# Designing a minibinder against a bacterial SnoaL-like domain-containing protein

Target sequence: MTETTARPDFVTKAHDATIEAATHFLETLGRGDMETLMTLWHDDGRLEFPFSPHAQAPVVGIENLRTYFSRTKGYKKPRGFPIKAVHPGADPEWVIIEFHGDLTNTRTGKDYSNEYVVIVQVTNGKVILFREFFDSLKRANEEG

Starting binder sequence: MDPRIRAFIDEVIAEVVRNADESEDVDALGNRAANEVLDQVEASGLDADFDMDLFYYLSSLVYRRAKRALERARREAA

The two are predicted to dock like this:
């Protein structure tokens, strides 16, 4: 008879590696460190915005991702993305993270915040999917 | 829409459709088309008054139009 461990039975070393990669990615993003961020993306990485009120297109592939983040620096500056919860998936490549996001609109100087859920897939230590969900009304009011 | 921006969109989409390899991901190609249009808008100074909404709108518009054009061309290439 074995004692119950302090963590769920399905969480493995592979899950821990995914959590570490995804949380490091999110911390880097929240710091605005775009140079480091590009080293954390898989070459085939995909960024998605399913709830964008502007029907914002997904961004696919490392060169498109590099261009996207370079251009977004002209419009917004992150001020930190504190993590609220981390939910490992049944598949160890997948994790769901709840976080708060603070940003400044660089064109207006106004602060903006939102609540986020992100679905992240990590493969070979790199983020290959970052599917970002947020309050669409709050996003629309900040930008409109 | 500024006629110069419309011309950039038309030219870029036509070029992407002409040059695309059938093996290339249409989402990635759509992004490249949007980026090229935005690059030309910026180089021409036409983005001086852009806010984030207009940036997202233009980027998404080009992406969707390029994707539709690529998909149509691949269906017709048989």
């Amino acid at each position: 008879m074995t004692e119950t461990t302090a963590r769920p039975d399905f969480v493995t070393k592979a899950h821990d590696a995914t959590i570490e990669a995804a949380t490091h990615f999110l911390e880097t993003l929240g710091r605005g460190d775009m140079e480091t961020l590009m080293t954390l993306w898989h070459d085939d990485g995909r960024l998605e915005f399913p709830f964008s009120p502007h029907a914002q297109a997904p961004v696919v592939g490392i060169e498109n991702l590099r261009t996207y983040f370079s251009r977004t620096k002209g419009y917004k500056k992150p001020r930190g993305f504190p993590i609220k919860a981390v939910h490992p998936g049944a598949d160890p490549e997948w994790v769901i993270i709840e976080f708060h996001g603070d940003l400044t609109n660089t064109r207006t100087g106004k602060d903006y915040s939102n609540e986020y859920v992100v679905i992240v897939q990590v493969t070979n230590g790199k983020v290959i999917l970052f599917r970002e969900f947020f309050d669409s009304l709050k996003r629309a009011n900040e930008e409109g | 829409m500024d006629p110069r921006i419309r011309a950039f969109i038309d030219e870029v989409i036509a070029e992407v459709v002409r040059n695309a390899d059938e093996s290339e991901d249409v989402d990635a190609l759509g992004n490249r088309a949007a980026n090229e249009v935005l690059d030309q808008v910026e180089a021409s100074g036409l983005d001086a008054d852009f806010d984030m909404d207009l940036f997202y709108y233009l980027s998404s518009l080009v992406y969707r139009r390029a994707k539709r054009a690529l998909e149509r061309a691949r269906r017709e290439a048989a």

All structures and effects on binding described here were computed and have not been tested experimentally.

## The target's A55 loop and R71 helix

Trial 1 made the change R64Y in the binder's third helix, where arginine had rested against target A55 and hydrogen-bonded to its backbone. The predicted interaction was essentially unaffected, and the starting design remained the parent. Tyrosine kept the packing without the hydrogen bond, suggesting that this bond contributed little.

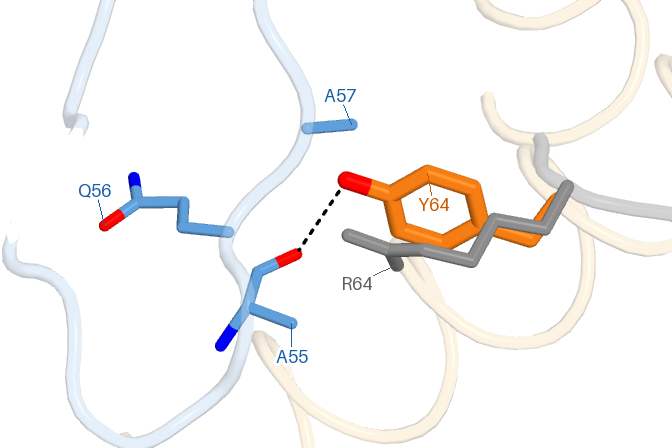
R64Y near target A55, Q56 and A57, with the old side chain gray, the new one orange and target residues blue. Dashes in these pictures mark polar contacts in a single prediction; some don't hold up in repeat predictions, and the text doesn't count them.

Trial 2 introduced L38F in the second helix, where leucine had leaned on target R71. There was reason to expect stronger binding, and the variant became the parent. Phenylalanine also lay against R71, and binder F55 gained contact with target T72, although hydrogen bonds to target R71, A55 and A57 disappeared. A larger nonpolar side chain may have covered the long arginine more effectively.

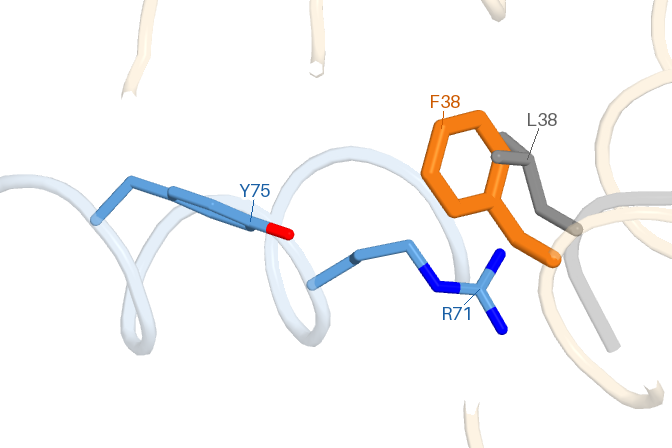
L38F beside target R71 and Y75.

## The acidic patch and the binder's periphery

Trial 3 combined A28R + D51G. Binder A28, early in the second helix, had touched target V60 and bonded through its backbone to target N64; D51, in a binder loop, had only grazed target Y75. The variant was likely a better binder and replaced the parent. R28 kept alanine's contacts and added salt bridges to target D44 and E63, a hydrogen bond to the D43 backbone and packing against G61. G51 still scarcely reached the target. Arginine suited the acidic patch, but glycine may have eased the loop's turn, so neither change could be credited alone.

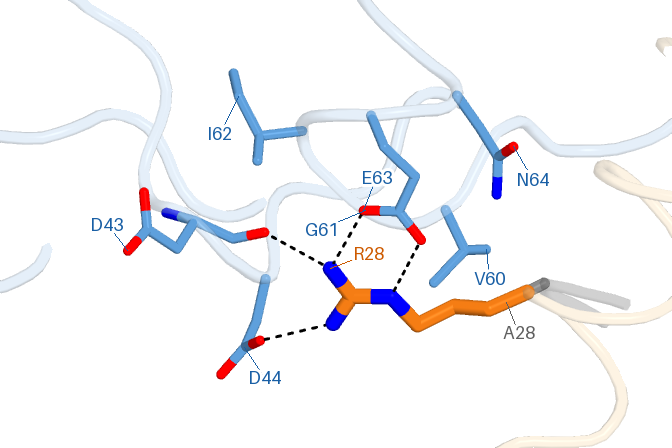
A28R among target D43, D44, V60, E63 and N64.

Trial 4 tested V12I in the first helix, where valine had made no lasting target contact. The modelled interaction was much the same, and the parent stayed. Isoleucine also lay away from the target, which probably explained why the extra methyl group mattered little.

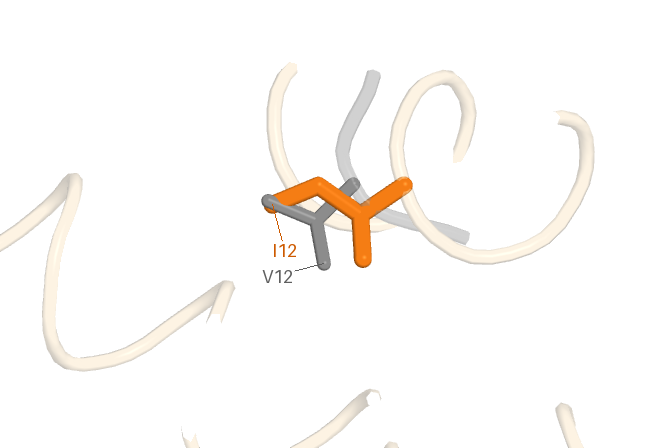
V12I, with no target residue close enough to show.

Trial 5 made A48L at a binder loop position that had just brushed target R107. Binding was expected to be neither stronger nor weaker, so the change was dropped. Leucine found no steady partner. Among other shifts, binder D49 gained a salt bridge to R107 while binder F50 lost its backbone bond to it, perhaps an even exchange.

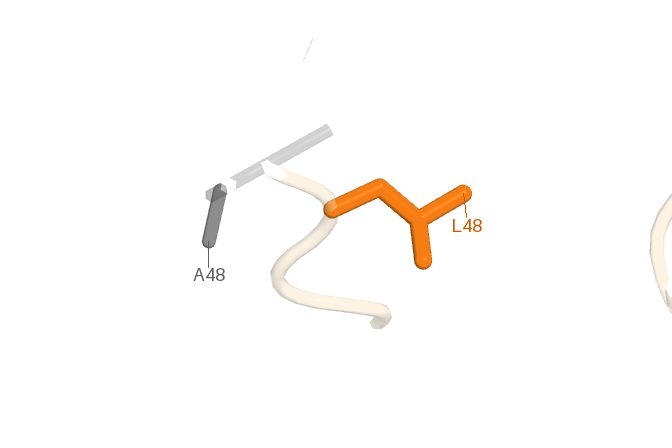
A48L, with the old binder overlaid on the new pose and no target residue near enough to show.

## The target's P58–N64 segment and Y75 face

Trial 6 paired R28P + N31D in the second helix. Binder R28 had engaged the acidic patch, while N31 had hydrogen-bonded to the backbone of target P58 and V60 and touched N64. The variant was likely a far poorer binder than the parent and was discarded. Proline lost the salt bridges, and aspartate retained the bond to V60 but not to P58. Unlike asparagine, a charged aspartate side chain cannot donate a hydrogen bond to a backbone carbonyl, and proline may also have strained the helix. The trial did not separate these effects.

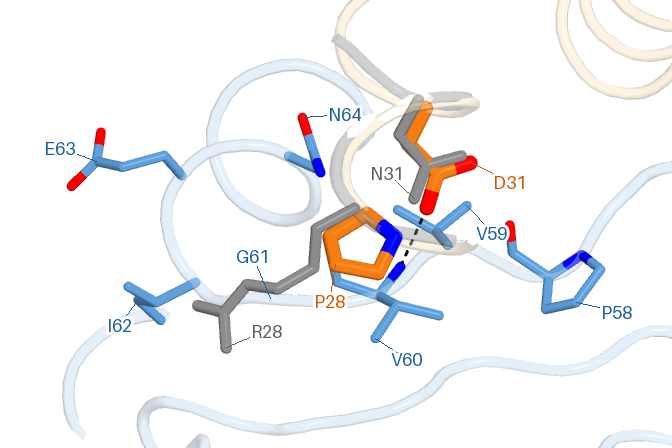
R28P + N31D along target P58, V59, V60, E63 and N64.

Trial 7 joined D39F + M52Y. In the second helix, D39 had formed a salt bridge with target R71; in the third, M52 had nestled against target T72, Y75 and K76. The predicted interaction suffered, and the parent was retained. F39 hardly reached R71, while Y52 kept Y75 and K76 but exchanged T72 for target E143. Losing the charge pair was a plausible cause, though the bulkier tyrosine could have contributed.

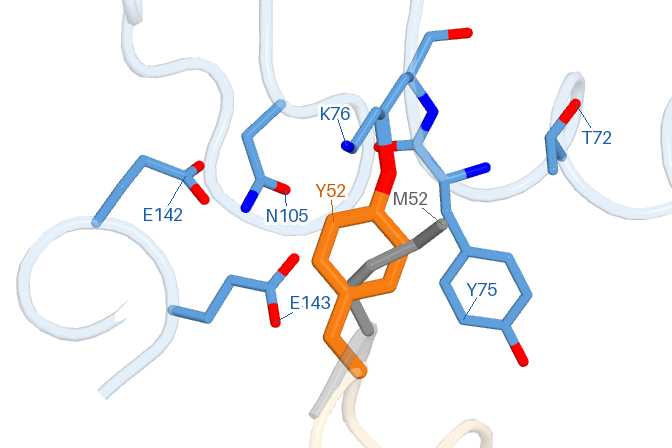
M52Y near target T72, Y75, K76 and E143.

Trial 8 repeated R64Y on the current parent, whose arginine had hydrogen-bonded to the backbone of target A55. There was reason to expect about the same binding strength, and the parent stayed. Tyrosine only skimmed target A55, A57 and P58, again suggesting that arginine's bond was dispensable.

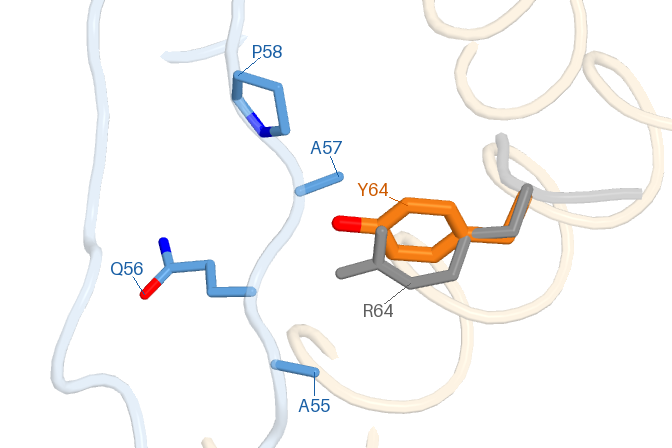
R64Y beside target A55, Q56, A57 and P58.

Trial 9 placed F55H in the third helix, where phenylalanine had lain against target R71 and Y75. The variant was likely on par with the parent and was not adopted. Histidine kept only Y75, but binder N35 gained a hydrogen bond to R71 and binder D53 a salt bridge to target R139. These may have offset the lost packing and the weakened contacts elsewhere.

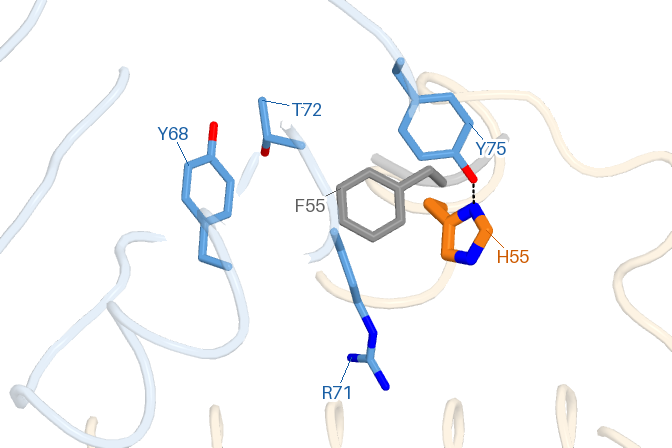
F55H facing target Y68, R71, T72 and Y75.

Trial 10 made R28N alone, replacing the binder arginine that had bridged to target D44 and E63. The computed interaction was largely unaffected, leaving the parent in place. Asparagine gave up those salt bridges, hydrogen-bonded to the backbone of target V60 and preserved the main-chain bond to N64. The charge pairs thus seemed to add little, perhaps because water competes well for exposed charges.

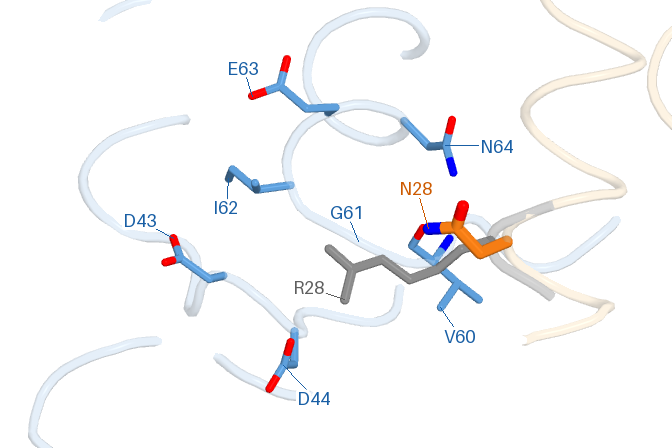
R28N near target D44, V60, E63 and N64.

Trial 11 introduced M52R, where binder methionine had contacted target T72, Y75 and K76. Binding was expected to be about as strong as before, and the change was not kept. Arginine still rested on Y75 but brought its positive charge close to K76. A new salt bridge from binder R32 to target E63 may have compensated, although binder E42 lost its own to target R71.

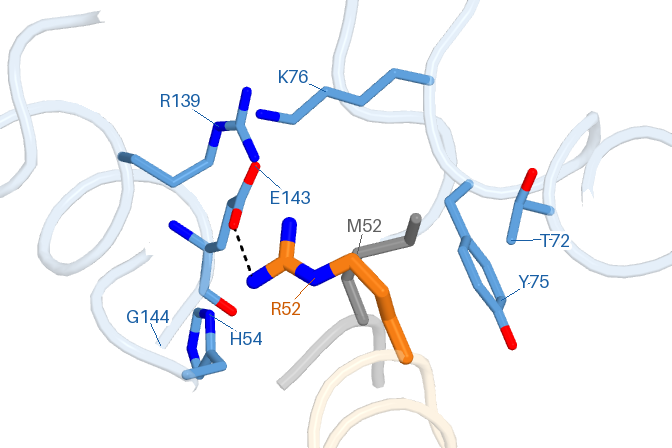
M52R near target T72, Y75 and K76.

Trial 12 tested R28S, again removing the binder side chain that had spanned target D43, D44 and E63. The variant was likely a match for the parent, which was retained. Serine bonded to target N64 through both side chain and backbone. This reinforced the inference that position 28 needed no positive charge, and raised the possibility that D51G had contributed in trial 3.

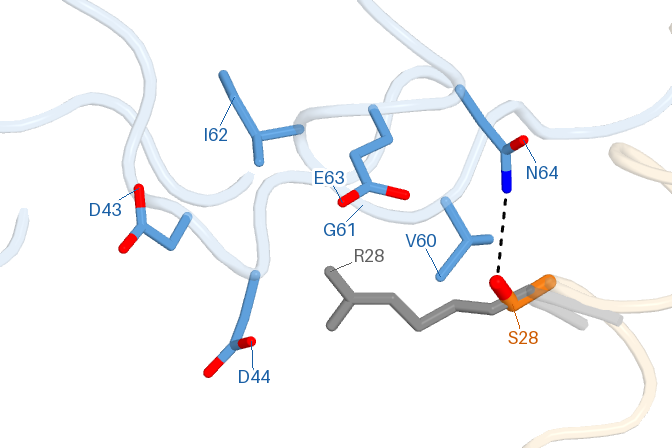
R28S near target D44, V60, E63 and N64.

## The target's N64–R71 surface and H54 loop

Trial 13 combined N35H + F50Q. In the second helix, N35 had hydrogen-bonded to target N64 and touched T67; in the binder loop, the F50 backbone had bonded to target R107. The modelled interaction suffered, and both changes were dropped. H35 reached more widely, contacting target N64, T67, Y68 and R71, whereas Q50 had no stable partner. Binder D53 and F55 also lost packing against target H54 and Y75, respectively. Histidine may have crowded the interface, or removing phenylalanine may have loosened the loop.

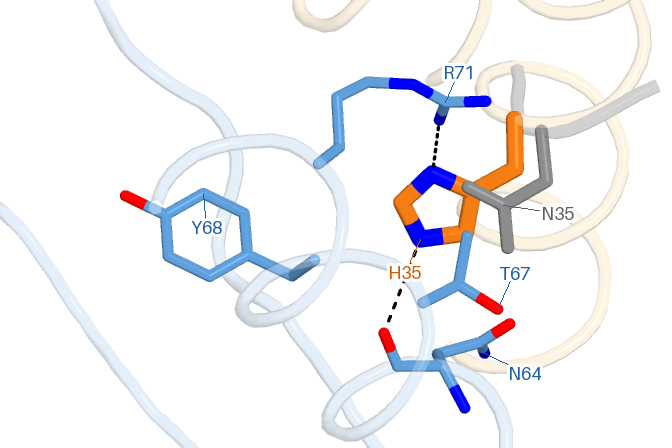
N35H against target N64, T67, Y68 and R71.

Trial 14 paired R28I + N35D, replacing the binder residues that had met the acidic patch and target N64 and T67. There was reason to expect weaker binding, so the parent stayed. I28 kept the V60 packing and the backbone bond to N64. D35 still touched T67 and gained a salt bridge to target R71, but lost its hydrogen bond to N64. Since position 28 had tolerated other residues, suspicion fell on aspartate, which added charge near binder D39, though neither change was tested alone.

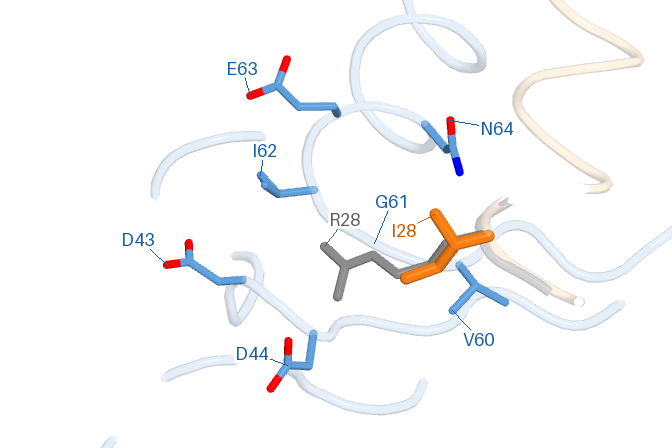
R28I near target D44, V60, E63 and N64.

Trial 15 made Y56V in the third helix, where tyrosine had pressed against target H54 and Q56. The variant was likely a better binder and became the parent. Valine touched only Q56, and binder S60 lost its bond to the target A55 backbone. However, binder D53 gained a salt bridge to target R139, and binder F55 added packing against target Y68 and T72. Removing the bulky ring probably let the neighboring residues settle more closely.

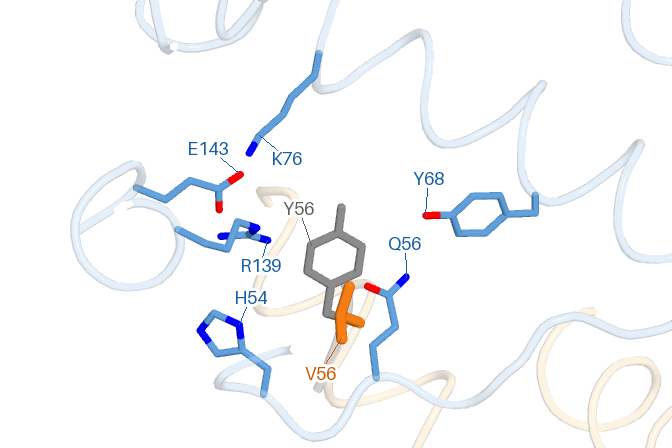
Y56V near target H54, Q56, Y68 and R139.

Trial 16 joined R28V + F38M, where binder arginine had reached target D44 and E63 and phenylalanine had covered target R71. The predicted interaction was essentially unaffected, and the parent was kept. V28 retained the contacts with target V60 and N64, and M38 still lay against R71, although binder F55 lost touch with target T72. Methionine's long nonpolar chain may have served much as the ring had.

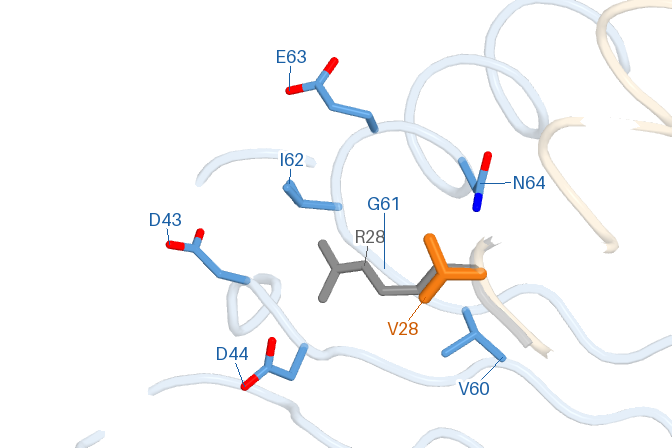
R28V near target D44, V60, E63 and N64.

## What the target wants from a binder

The best design came from trial 15 and carried A28R + L38F + D51G + Y56V. It was predicted to bind far better than the starting design, with a confidently modelled interface.

Best binder sequence: MDPRIRAFIDEVIAEVVRNADESEDVDRLGNRAANEVFDQVEASGLDADFGMDLFVYLSSLVYRRAKRALERARREAA

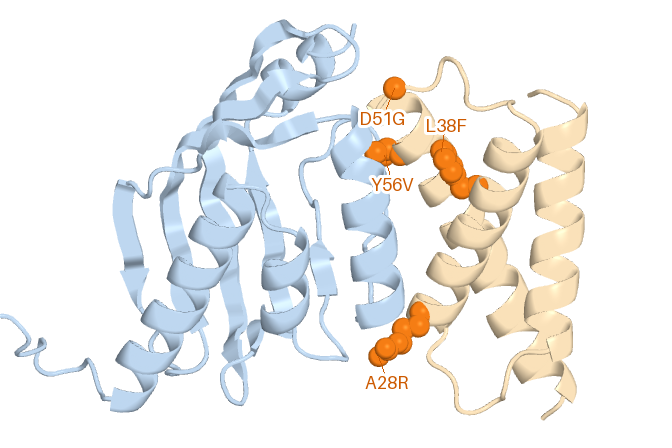
The whole complex, with the target pale blue, the binder pale orange and side chains that differ from the start as orange spheres.

The predictions favored a second helix that met target R71 with a large nonpolar residue at binder position 38 and acidic residues at 39 and 42. They also favored keeping neutral hydrogen-bonding amides at binder 31 and 35, facing the target's P58–V60 backbone and N64. Variants with aspartate at either site, proline at 28, phenylalanine at 39 or N35H + F50Q fared worse, though all involved paired changes. Position 28 otherwise accepted varied side chains, each preserving its backbone bond to N64.

On the third helix, the predictions favored valine over bulky tyrosine at binder 56, with M52 and F55 covering the target's Y68–Y75 surface and D53 reaching target H54 and R139. Positions 52, 55 and 64 tolerated the single substitutions tried. Binder D27 paired with target R46, and binder S60 and Y63 lined the target's A57–P58 loop, but these were never varied. Overall, the models favored a close fit around R71 and the H54 loop, while extra salt bridges alone did not reliably help.